# Design review: a minibinder against a PaaI family thioesterase

The target was a PaaI family thioesterase from Bacillaceae.

Target sequence: MDLIDVANLPIELKEIVEEYRKGSHWQHMNFEVQSINKGFVSLKLTNREEFNNIKGTIHGGILAALLDTTMGMTARTMLKGSPVTIQLNIQYVKPVINETIFSKSKMINISRQVCFLEGQIFDEADNLIAFATGSFKVS

Starting binder sequence: SKPDVIELNKKAEAELEFDLPPVVVFVIYEDEKGKVRVMRVKIKNIKGKKATIDFSKVVKDSDEIKVVPIIAVAEDGSTQQIKPDKLRRKKN

The two are predicted to dock like this:
């Protein structure tokens, strides 16, 4: 079952999930929450043909959007307020063809109102697709 | 030309120089089955821009490991990539 049990989440995390689920970008991408804790988020993205580049692999911009959303959501569990991406550094490792992909993000460090995070994308066989570091702050 | 190799000591450690002192180091590498993985590795000693990095969890079953990059993150969040071709451990 890919759906988490929202009813059993702590109230703060439940409110964050509901906040993100109302977003038009979230709904357009059809992200699914796999796990959420303070300082950790995992999402699922089911592939669609419109995500592909001309070579038939998932566009790097789609992978970036998944990483940015996952990492920003993780920062939201740590910061009071809506975080804004300062920087996102991505190492693309492996192309993806017609596969569901998963992301996860963990906090590296937090200083004042800035959260530094890592993010990963992996496939169903646990192959690394992309790795990212980034920083997020509340404006 | 020769492959760029990080030589590890018997404890699977190497001293590396960074642009800034790292707070965390990641290794993206190809395991012995050809699967690409990422590992957060331990930083043991920091002396200015140099730090001893413990690669024992990366090279535990192999004497050589192919590196995609090594990624270091400094306290200010800046990220540096170090791109050797491989890690090589001395036997004994």
């Amino acid at each position: 079952m890919d759906l988490i049990d929202v009813a059993n989440l702590p109230i703060e995390l439940k409110e964050i999930v509901e906040e993100y689920r109302k977003g038009s970008h979230w709904q357009h991408m059809n992200f699914e929450v796999q796990s959420i804790n303070k300082g950790f988020v995992s999402l699922k993205l089911t592939n669609r043909e419109e995500f592909n580049n001309i070579k038939g692999t998932i566009h790097g911009g789609i992978l970036a959007a998944l990483l940015d959303t996952t990492m920003g959501m993780t920062a939201r569990t740590m910061l009071k307020g809506s975080p804004v991406t300062i920087q996102l550094n991505i190492q693309y490792v492996k192309p993806v063809i017609n596969e569901t992909i998963f992301s996860k993000s963990k906090m590296i460090n937090i200083s004042r109102q800035v959260c530094f995070l890592e993010g990963q994308i992996f496939d169903e066989a646990d192959n690394l697709i992309a790795f990212a570091t980034g920083s997020f702050k509340v404006s | 030309s020769k492959p760029d190799v990080i030589e590890l000591n018997k404890k699977a450690e190497a001293e590396l120089e960074f642009d800034l002192p790292p707070v965390v180091v990641f290794v993206i590498y190809e395991d012995e089955k050809g699967k690409v993985r990422v590992m957060r590795v331990k930083i043991k000693n920091i002396k200015g821009k140099k730090a001893t990095i413990d690669f024992s969890k990366v090279v535990k079953d192999s004497d050589e490991i192919k590196v995609v990059p090594i990624i270091a993150v400094a306290e200010d969040g800046s990220t540096q990539q170090i791109k050797p071709d491989k890690l090589r451990r001395k036997k004994n």

All structures were predictions, and the binding outcomes were computed from them rather than measured.

## 1. V38→H/I71→Y/V73→S

The first design replaced three hydrophobic strand residues of the binder. V38 had rested against target Q120, L128 and F131, I71 against F131, and V73 against T133. Computed binding went down sharply, and the starting design remained the incumbent.

The mutant could not be placed reliably on the target. Disturbing two nonpolar partners of target F131 was a plausible cause, though no mutation was tested alone.

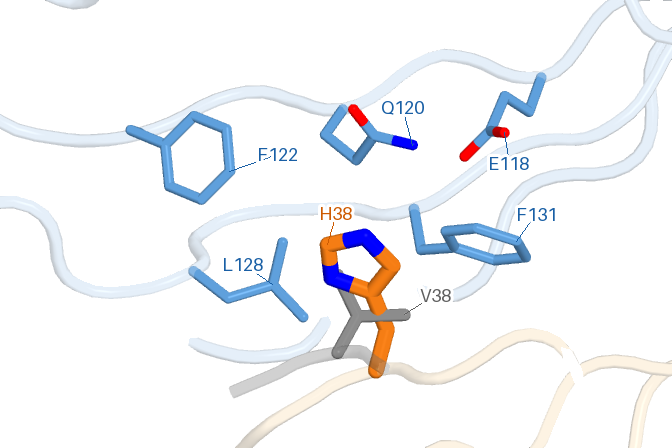
Binder V38→H, with the old side chain in gray, the new one in orange, and target E118, Q120, F122, L128 and F131 in blue. In every panel, a dashed line is a polar contact in that particular model; some don't hold up in repeat predictions, and the text doesn't count them.

## 2. V23→R/Q81→V

Binder V23, on strand 3, had no consistent contact with the target, and Q81, on strand 9, only grazed target Q91. The pair was predicted to improve binding, and this design became the incumbent.

R23 reached target N109, V81 still only brushed Q91, and binder F26 gained contact with target T133. The longer reach of arginine may have extended the interface, but its contribution could not be separated from that of the valine.

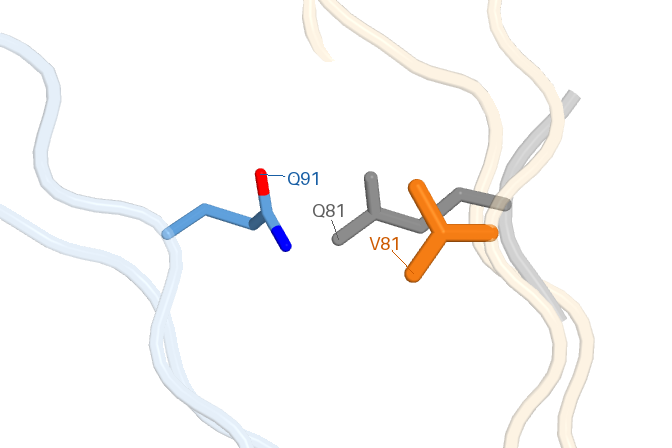
Binder Q81→V beside target Q91.

## 3. R37→K/P69→E

On binder strand 4, R37 had lightly touched target L128, while P69, on strand 8, lay against target Q91. Predicted binding was reduced, and neither mutation was kept.

K37 formed a salt bridge with target D126, E69 stayed against Q91, and binder V36 gained a backbone hydrogen bond with target L128. However, binder I28 lost target Q91, and binder T79 lost its hydrogen bond to target T133. Placing a charge beside Q91 may have cost more than the new bonds returned.

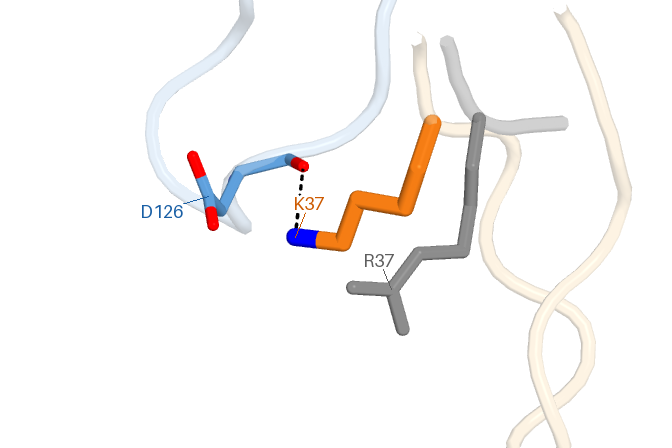
Binder R37→K with target D126.

## 4. P69→N/I71→S/G77→E

Binder P69 and I71 had both sat against target Q91, with I71 also covering F131. The backbone of binder G77, on strand 9, hydrogen-bonded to target Q87. These mutations were predicted to weaken binding and were dropped.

N69 and S71 hydrogen-bonded to target Q91, and E77 to target Q87 and S135. Binder R23 and V73 picked up target F116, but binder V24, I28 and V73 lost I108, Q91 and T133, respectively. The added hydrogen bonds apparently did not make up for lost packing, including that on target F131.

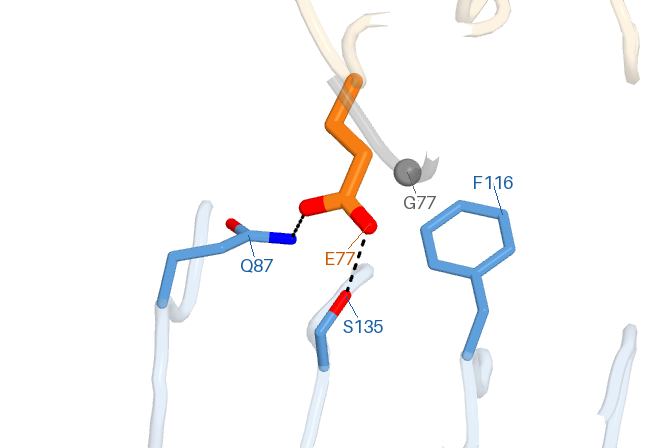
Binder G77→E near target Q87, F116 and S135.

## 5. V36→Y/M39→Q

Both mutations fell on binder strand 4, where V36 had touched target V93 and M39 had no lasting contact. Computed binding went up, and both were carried forward in the new incumbent.

Y36 lay across target V93 and K94 and made a backbone-to-backbone hydrogen bond with L128. Q39 remained unengaged. The tyrosine was therefore the likelier contributor, since a broad ring can cover both a valine and the aliphatic stem of a lysine, but it was not tested alone.

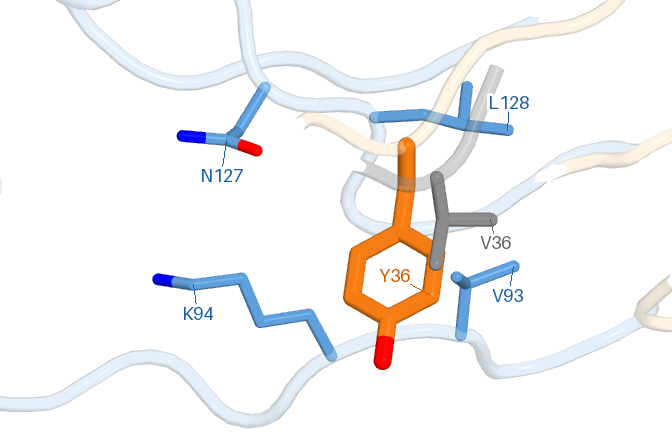
Binder V36→Y among target V93, K94, N127 and L128.

## 6. I71→V/E75→I/V81→D

Binder I71 had contacted target Q91 and F131, while the binder's loop residue E75 skimmed target F116 and its V81 skimmed Q91. The combination was expected to hurt binding, so the incumbent stood.

V71 made only glancing contact with target Q91 and T133, I75 had no stable partner, and D81 hydrogen-bonded to Q91. Binder I28 also lost target V93. Either thinner packing or the new charge beside Q91 could have been responsible.

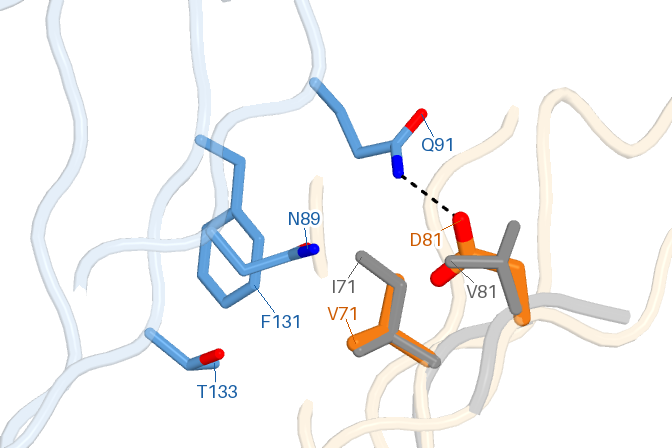
Binder I71→V/V81→D with target N89, Q91, F131 and T133.

## 7. R37→K/K44→L

In the incumbent, binder R37 held target D126 through a salt bridge and a hydrogen bond to its backbone. Binder K44, on strand 5, made no regular contact. Predicted binding was essentially unchanged, and the mutations were not adopted.

K37 only brushed target L128, and L44 stayed out of contact. Losing the bonds to D126 had little apparent cost, perhaps because water competes well for such charged groups.

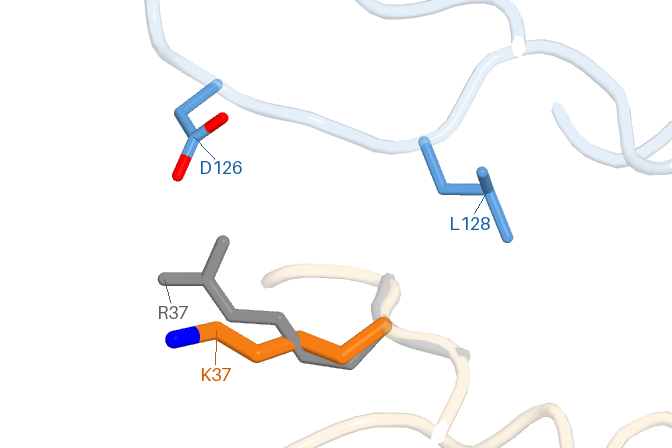
Binder R37→K alongside target D126 and L128.

## 8. P69→Q/V81→Q

Glutamine replaced two binder neighbors of target Q91: P69, which had rested on it, and V81, which had just reached it. This was predicted to impair binding, and the incumbent was retained.

Q69 kept the contact and added a hydrogen bond to target Q91, but Q81 had no steady partner, and binder T79 lost its bond to target T133. As in designs 4 and 6, a new hydrogen bond to Q91 seemed insufficient to offset the accompanying changes.

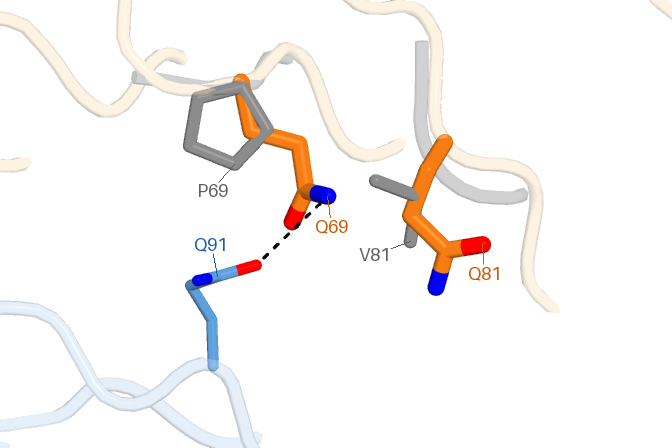
Binder P69→Q/V81→Q around target Q91.

## 9. G77→R/S78→Q

These adjacent residues on binder strand 9 had only marginal contacts, both with target Q87 and G77 also with F116. Computed binding stayed about level, leaving the incumbent in place.

R77 lay on target F116 and hydrogen-bonded through its backbone to Q87, while Q78 made no lasting contact. Binder V24 and V73 traded target I108 and T133 for F116, and binder K35 lost its packing against target N127. The gains and losses may simply have cancelled.

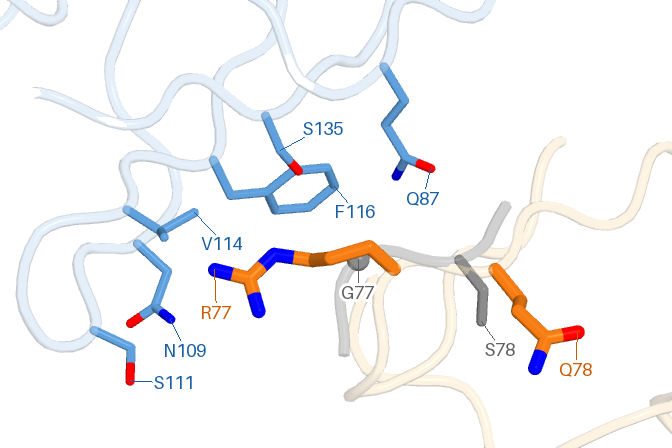
Binder G77→R/S78→Q with target Q87, N109, S111, V114, F116 and S135.

## 10. K35→R/S78→M

Binder K35, on strand 4, had hydrogen-bonded to the backbone of target A125 and leaned on N127. Binder S78 grazed target Q87. The pair was expected neither to help nor to hurt binding, and was set aside.

R35 kept target N127 but lost the bond to A125, and M78 remained at the fringe of Q87. That hydrogen bond to the target loop thus appeared dispensable.

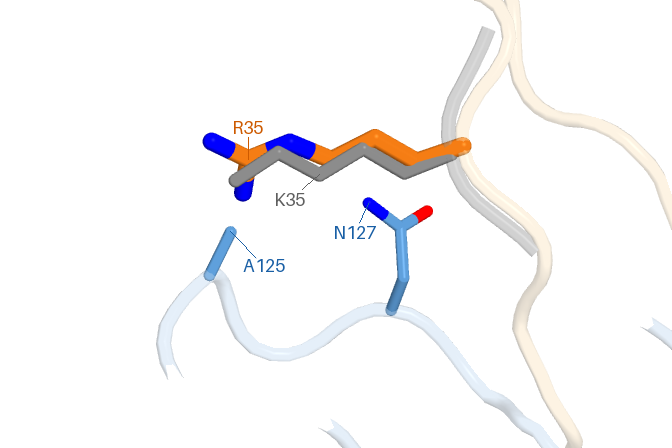
Binder K35→R next to target A125 and N127.

## 11. R23→E/F26→L/V38→R

Binder R23 had touched and hydrogen-bonded to target N109. Binder F26, on strand 3, spanned target I108, E118, F131 and T133, and binder V38 met Q120, L128 and F131. Predicted binding was greatly reduced, and the design was discarded.

No dependable model of the complex emerged. Removing an aromatic ring while pushing a long, charged side chain toward target L128 and F131 probably disrupted the hydrophobic center, although the charge reversal at binder position 23 could also have contributed.

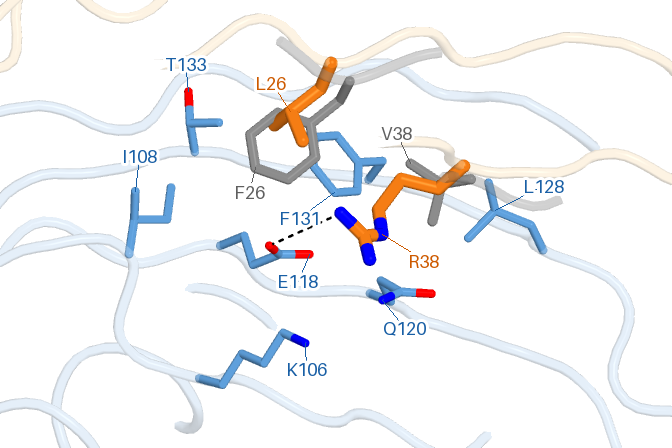
Binder F26→L/V38→R with target K106, I108, E118, Q120, L128, F131 and T133.

## 12. I71→N/G77→Q

Binder I71 had covered target Q91 and F131, whereas G77 scarcely reached target Q87 and F116. With amides at both positions, computed binding went down, and the incumbent stayed.

Q77 settled on target F116 and hydrogen-bonded to S135, but N71 left F131 and only skimmed Q91. Binder R23 and V24 also lost their packing on target N109 and I108. Since design 9 had tolerated a large residue at position 77, the polar replacement at 71 was the stronger suspect.

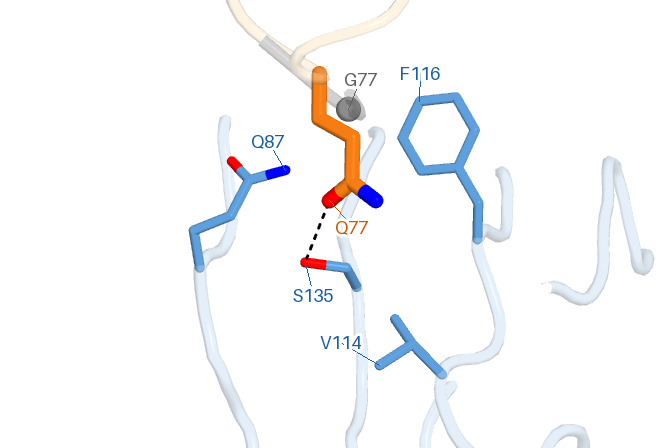
Binder G77→Q near target Q87, V114, F116 and S135.

## 13. F26→Q/E75→K

The ring of binder F26 had sat among target I108, E118, F131 and T133, while binder E75 made slight contact with target F116. The mutations were predicted to weaken binding severely and were rejected.

The binder's position was too uncertain for contacts to be assigned. Given the peripheral role of E75, loss of the ring was the more likely cause, consistent with design 11.

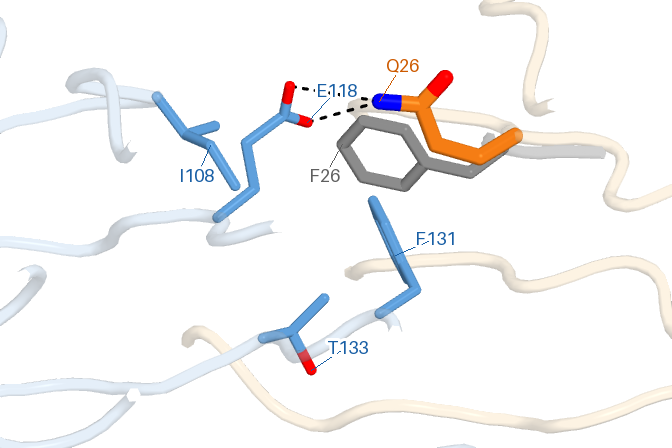
Binder F26→Q with target I108, E118, F131 and T133.

## 14. F26→Y/I28→L

Both residues lay on binder strand 3 and shared target F131. F26 also touched target I108, E118 and T133, and I28 touched Q91, V93 and L128. Predicted binding was about the same, so the incumbent was kept.

Y26 retained all its partners except target T133 and added a hydrogen bond to E118. L28 retained all but target V93. Preserving an aromatic ring and a branched hydrophobic neighbor seemed enough to maintain this part of the interface.

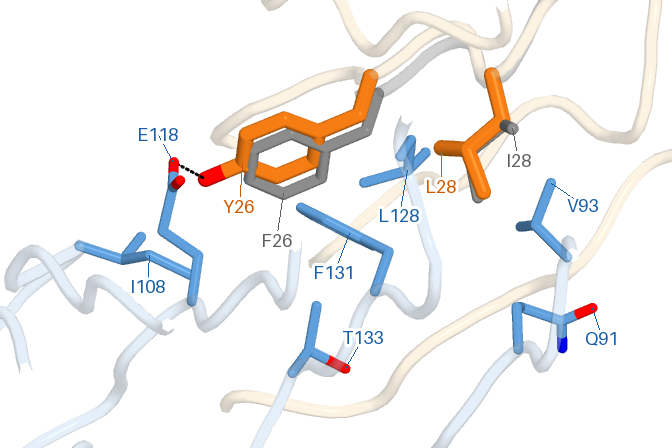
Binder F26→Y/I28→L against target Q91, V93, I108, E118, L128, F131 and T133.

## 15. P21→E/V73→Y

Binder P21 sat in a loop without a consistent target contact, and V73, on strand 8, rested on target T133. The design was predicted to impair binding and went no further.

E21 found no partner, while Y73 reached target F116 as well as T133. Binder V24 lost target I108, and binder T79 lost its hydrogen bond to T133. The bulky tyrosine may have displaced its neighbors, though removing the loop proline could also have mattered.

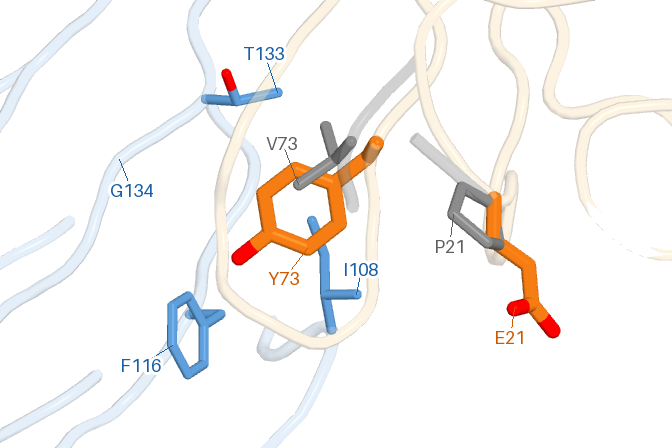
Binder P21→E/V73→Y with target I108, F116, T133 and G134.

## 16. R23→L/F26→W/Y36→A

Binder R23 had bonded to target N109, and F26 had occupied the target patch of I108, E118, F131 and T133. Binder Y36 covered target V93 and K94 and paired its backbone with L128. Computed binding hardly moved, and the incumbent remained.

L23 touched target N109 without a hydrogen bond, W26 kept the whole patch, and A36 retained only the backbone bond. Binder K35 gained target D126. Tryptophan may have compensated for the missing tyrosine, or each change may have mattered little.

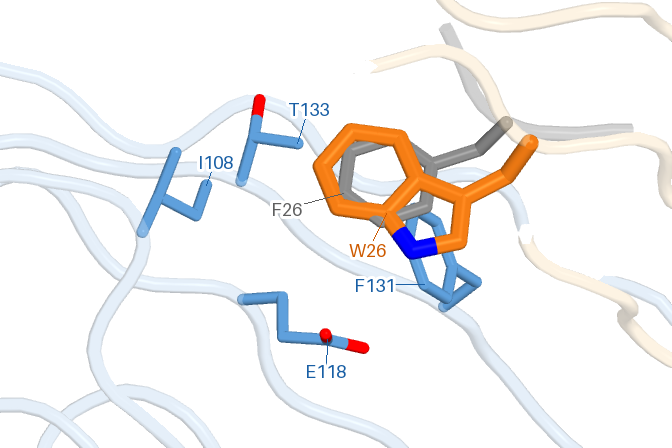
Binder F26→W among target I108, E118, F131 and T133.

## 17. F26→W/P69→A/I71→V

This design enlarged binder F26, which had contacted target I108, E118, F131 and T133. It also trimmed binder P69 and I71, both against target Q91 and the latter against F131 too. Predicted binding was improved, and all three mutations passed into the new incumbent.

W26 kept the ring's contacts and hydrogen-bonded to target E118, as an indole NH can. V71 held target F131, A69 only grazed Q91, and the binder's loop residue K83 gained a hydrogen bond to Q91. Binder V24 lost target I108. W26 and V71 had each appeared earlier without a gain, so the benefit may have depended on the combination, with smaller strand 8 residues letting the larger ring settle.

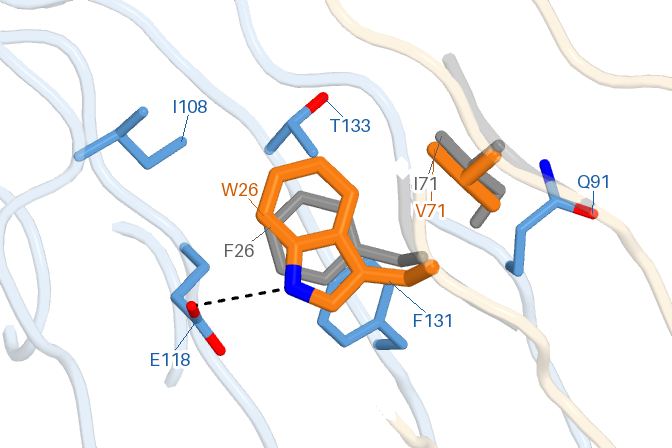
Binder F26→W/I71→V with target Q91, I108, E118, F131 and T133.

## 18. R23→V/Y36→I

Binder R23 now only brushed target N109. Binder Y36 lay against target V93, K94 and L128, with backbone hydrogen bonds to N127 and L128. The replacements were expected to hurt binding and were not kept.

V23 lost steady contact, I36 kept only target V93, and binder I28 lost V93. Alanine at position 36 had preserved the backbone bond to L128 in design 16, so the loss of that pairing may have mattered more than the loss of the ring itself.

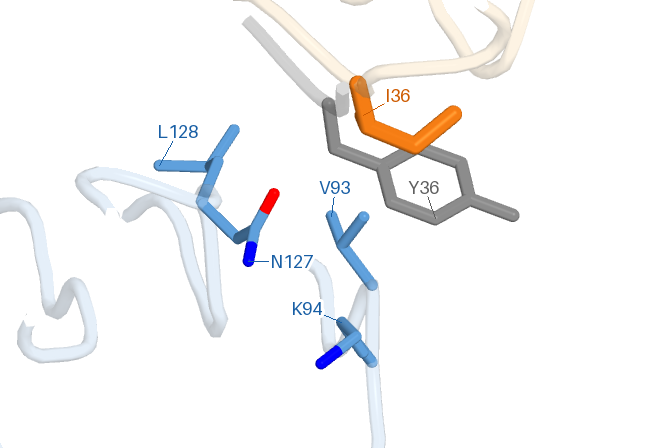
Binder Y36→I beside target V93, K94, N127 and L128.

## 19. R37→D/V68→F/V71→E

Binder R37 had formed a salt bridge with target D126. On binder strand 8, V68 had no regular partner and V71 rested on target F131. Computed binding went down steeply, and the incumbent held.

D37 merely grazed target L128, F68 reached V93, and E71 lay on F131 while hydrogen-bonding to T133. Binder I28 lost target V93, and binder Y36 and T79 lost their bonds to N127 and T133. Likely burdens were a carboxylate against the F131 ring and another near acidic D126, although neither was isolated.

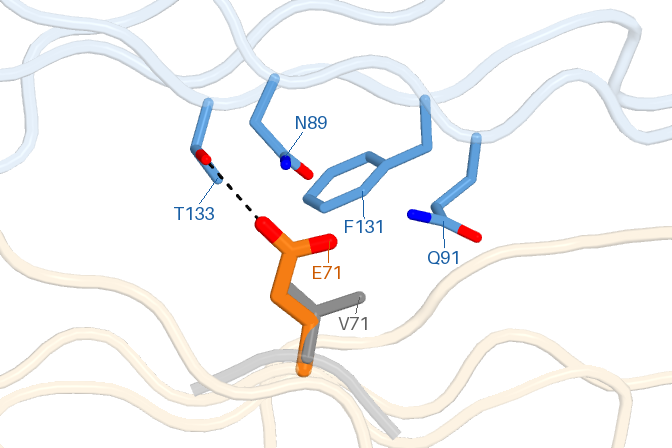
Binder V71→E with target N89, Q91, F131 and T133.

## The best design and what the predictions favored

Design 17 was the best overall, with predicted binding much improved over the start. It carried V23→R/F26→W/V36→Y/M39→Q/P69→A/I71→V/Q81→V.

Final binder sequence: SKPDVIELNKKAEAELEFDLPPRVVWVIYEDEKGKYRVQRVKIKNIKGKKATIDFSKVVKDSDEIKVVAIVAVAEDGSTQVIKPDKLRRKKN

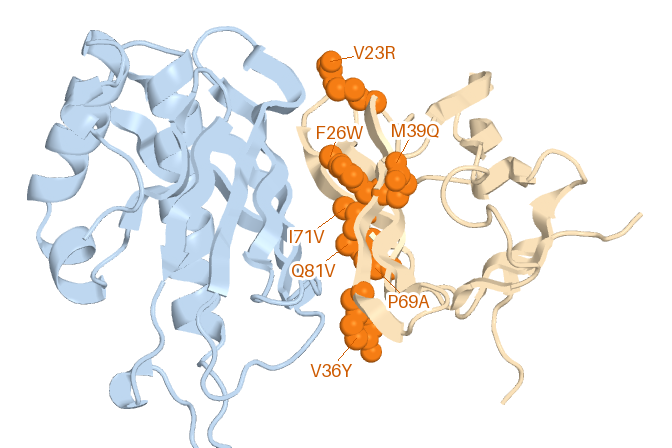
The whole final complex, with the target in pale blue, the binder in pale orange, and side chains that differ from the start as orange spheres.

The predictions favored hydrophobic cover over target F131 and its neighbors, supplied by binder positions 26, 28, 38 and 71. Position 26 suited an aromatic ring, with W or Y also able to bond to target E118. Aliphatic residues suited the others: I or L at 28, V at 38, and I or V at 71. Beside this center, binder Y36 covered target V93 and K94 and paired its backbone with L128.

Near target Q91, compact nonpolar residues were preferred at binder positions 69 and 81, with K83 supplying a hydrogen bond. Binder V73 and T79 held target T133. Positions 35, 77 and 78 of the binder tolerated some variation, and 37 could be R or K.

Because mutations always came in groups, the warnings were inferences. The predictions disfavored losing the ring at binder position 26, large polar residues at 38, polar or charged residues at 69 and 71, tyrosine at 73 and an acid at 37. Extra hydrogen bonds generally did not raise computed binding when they came at the expense of nonpolar packing.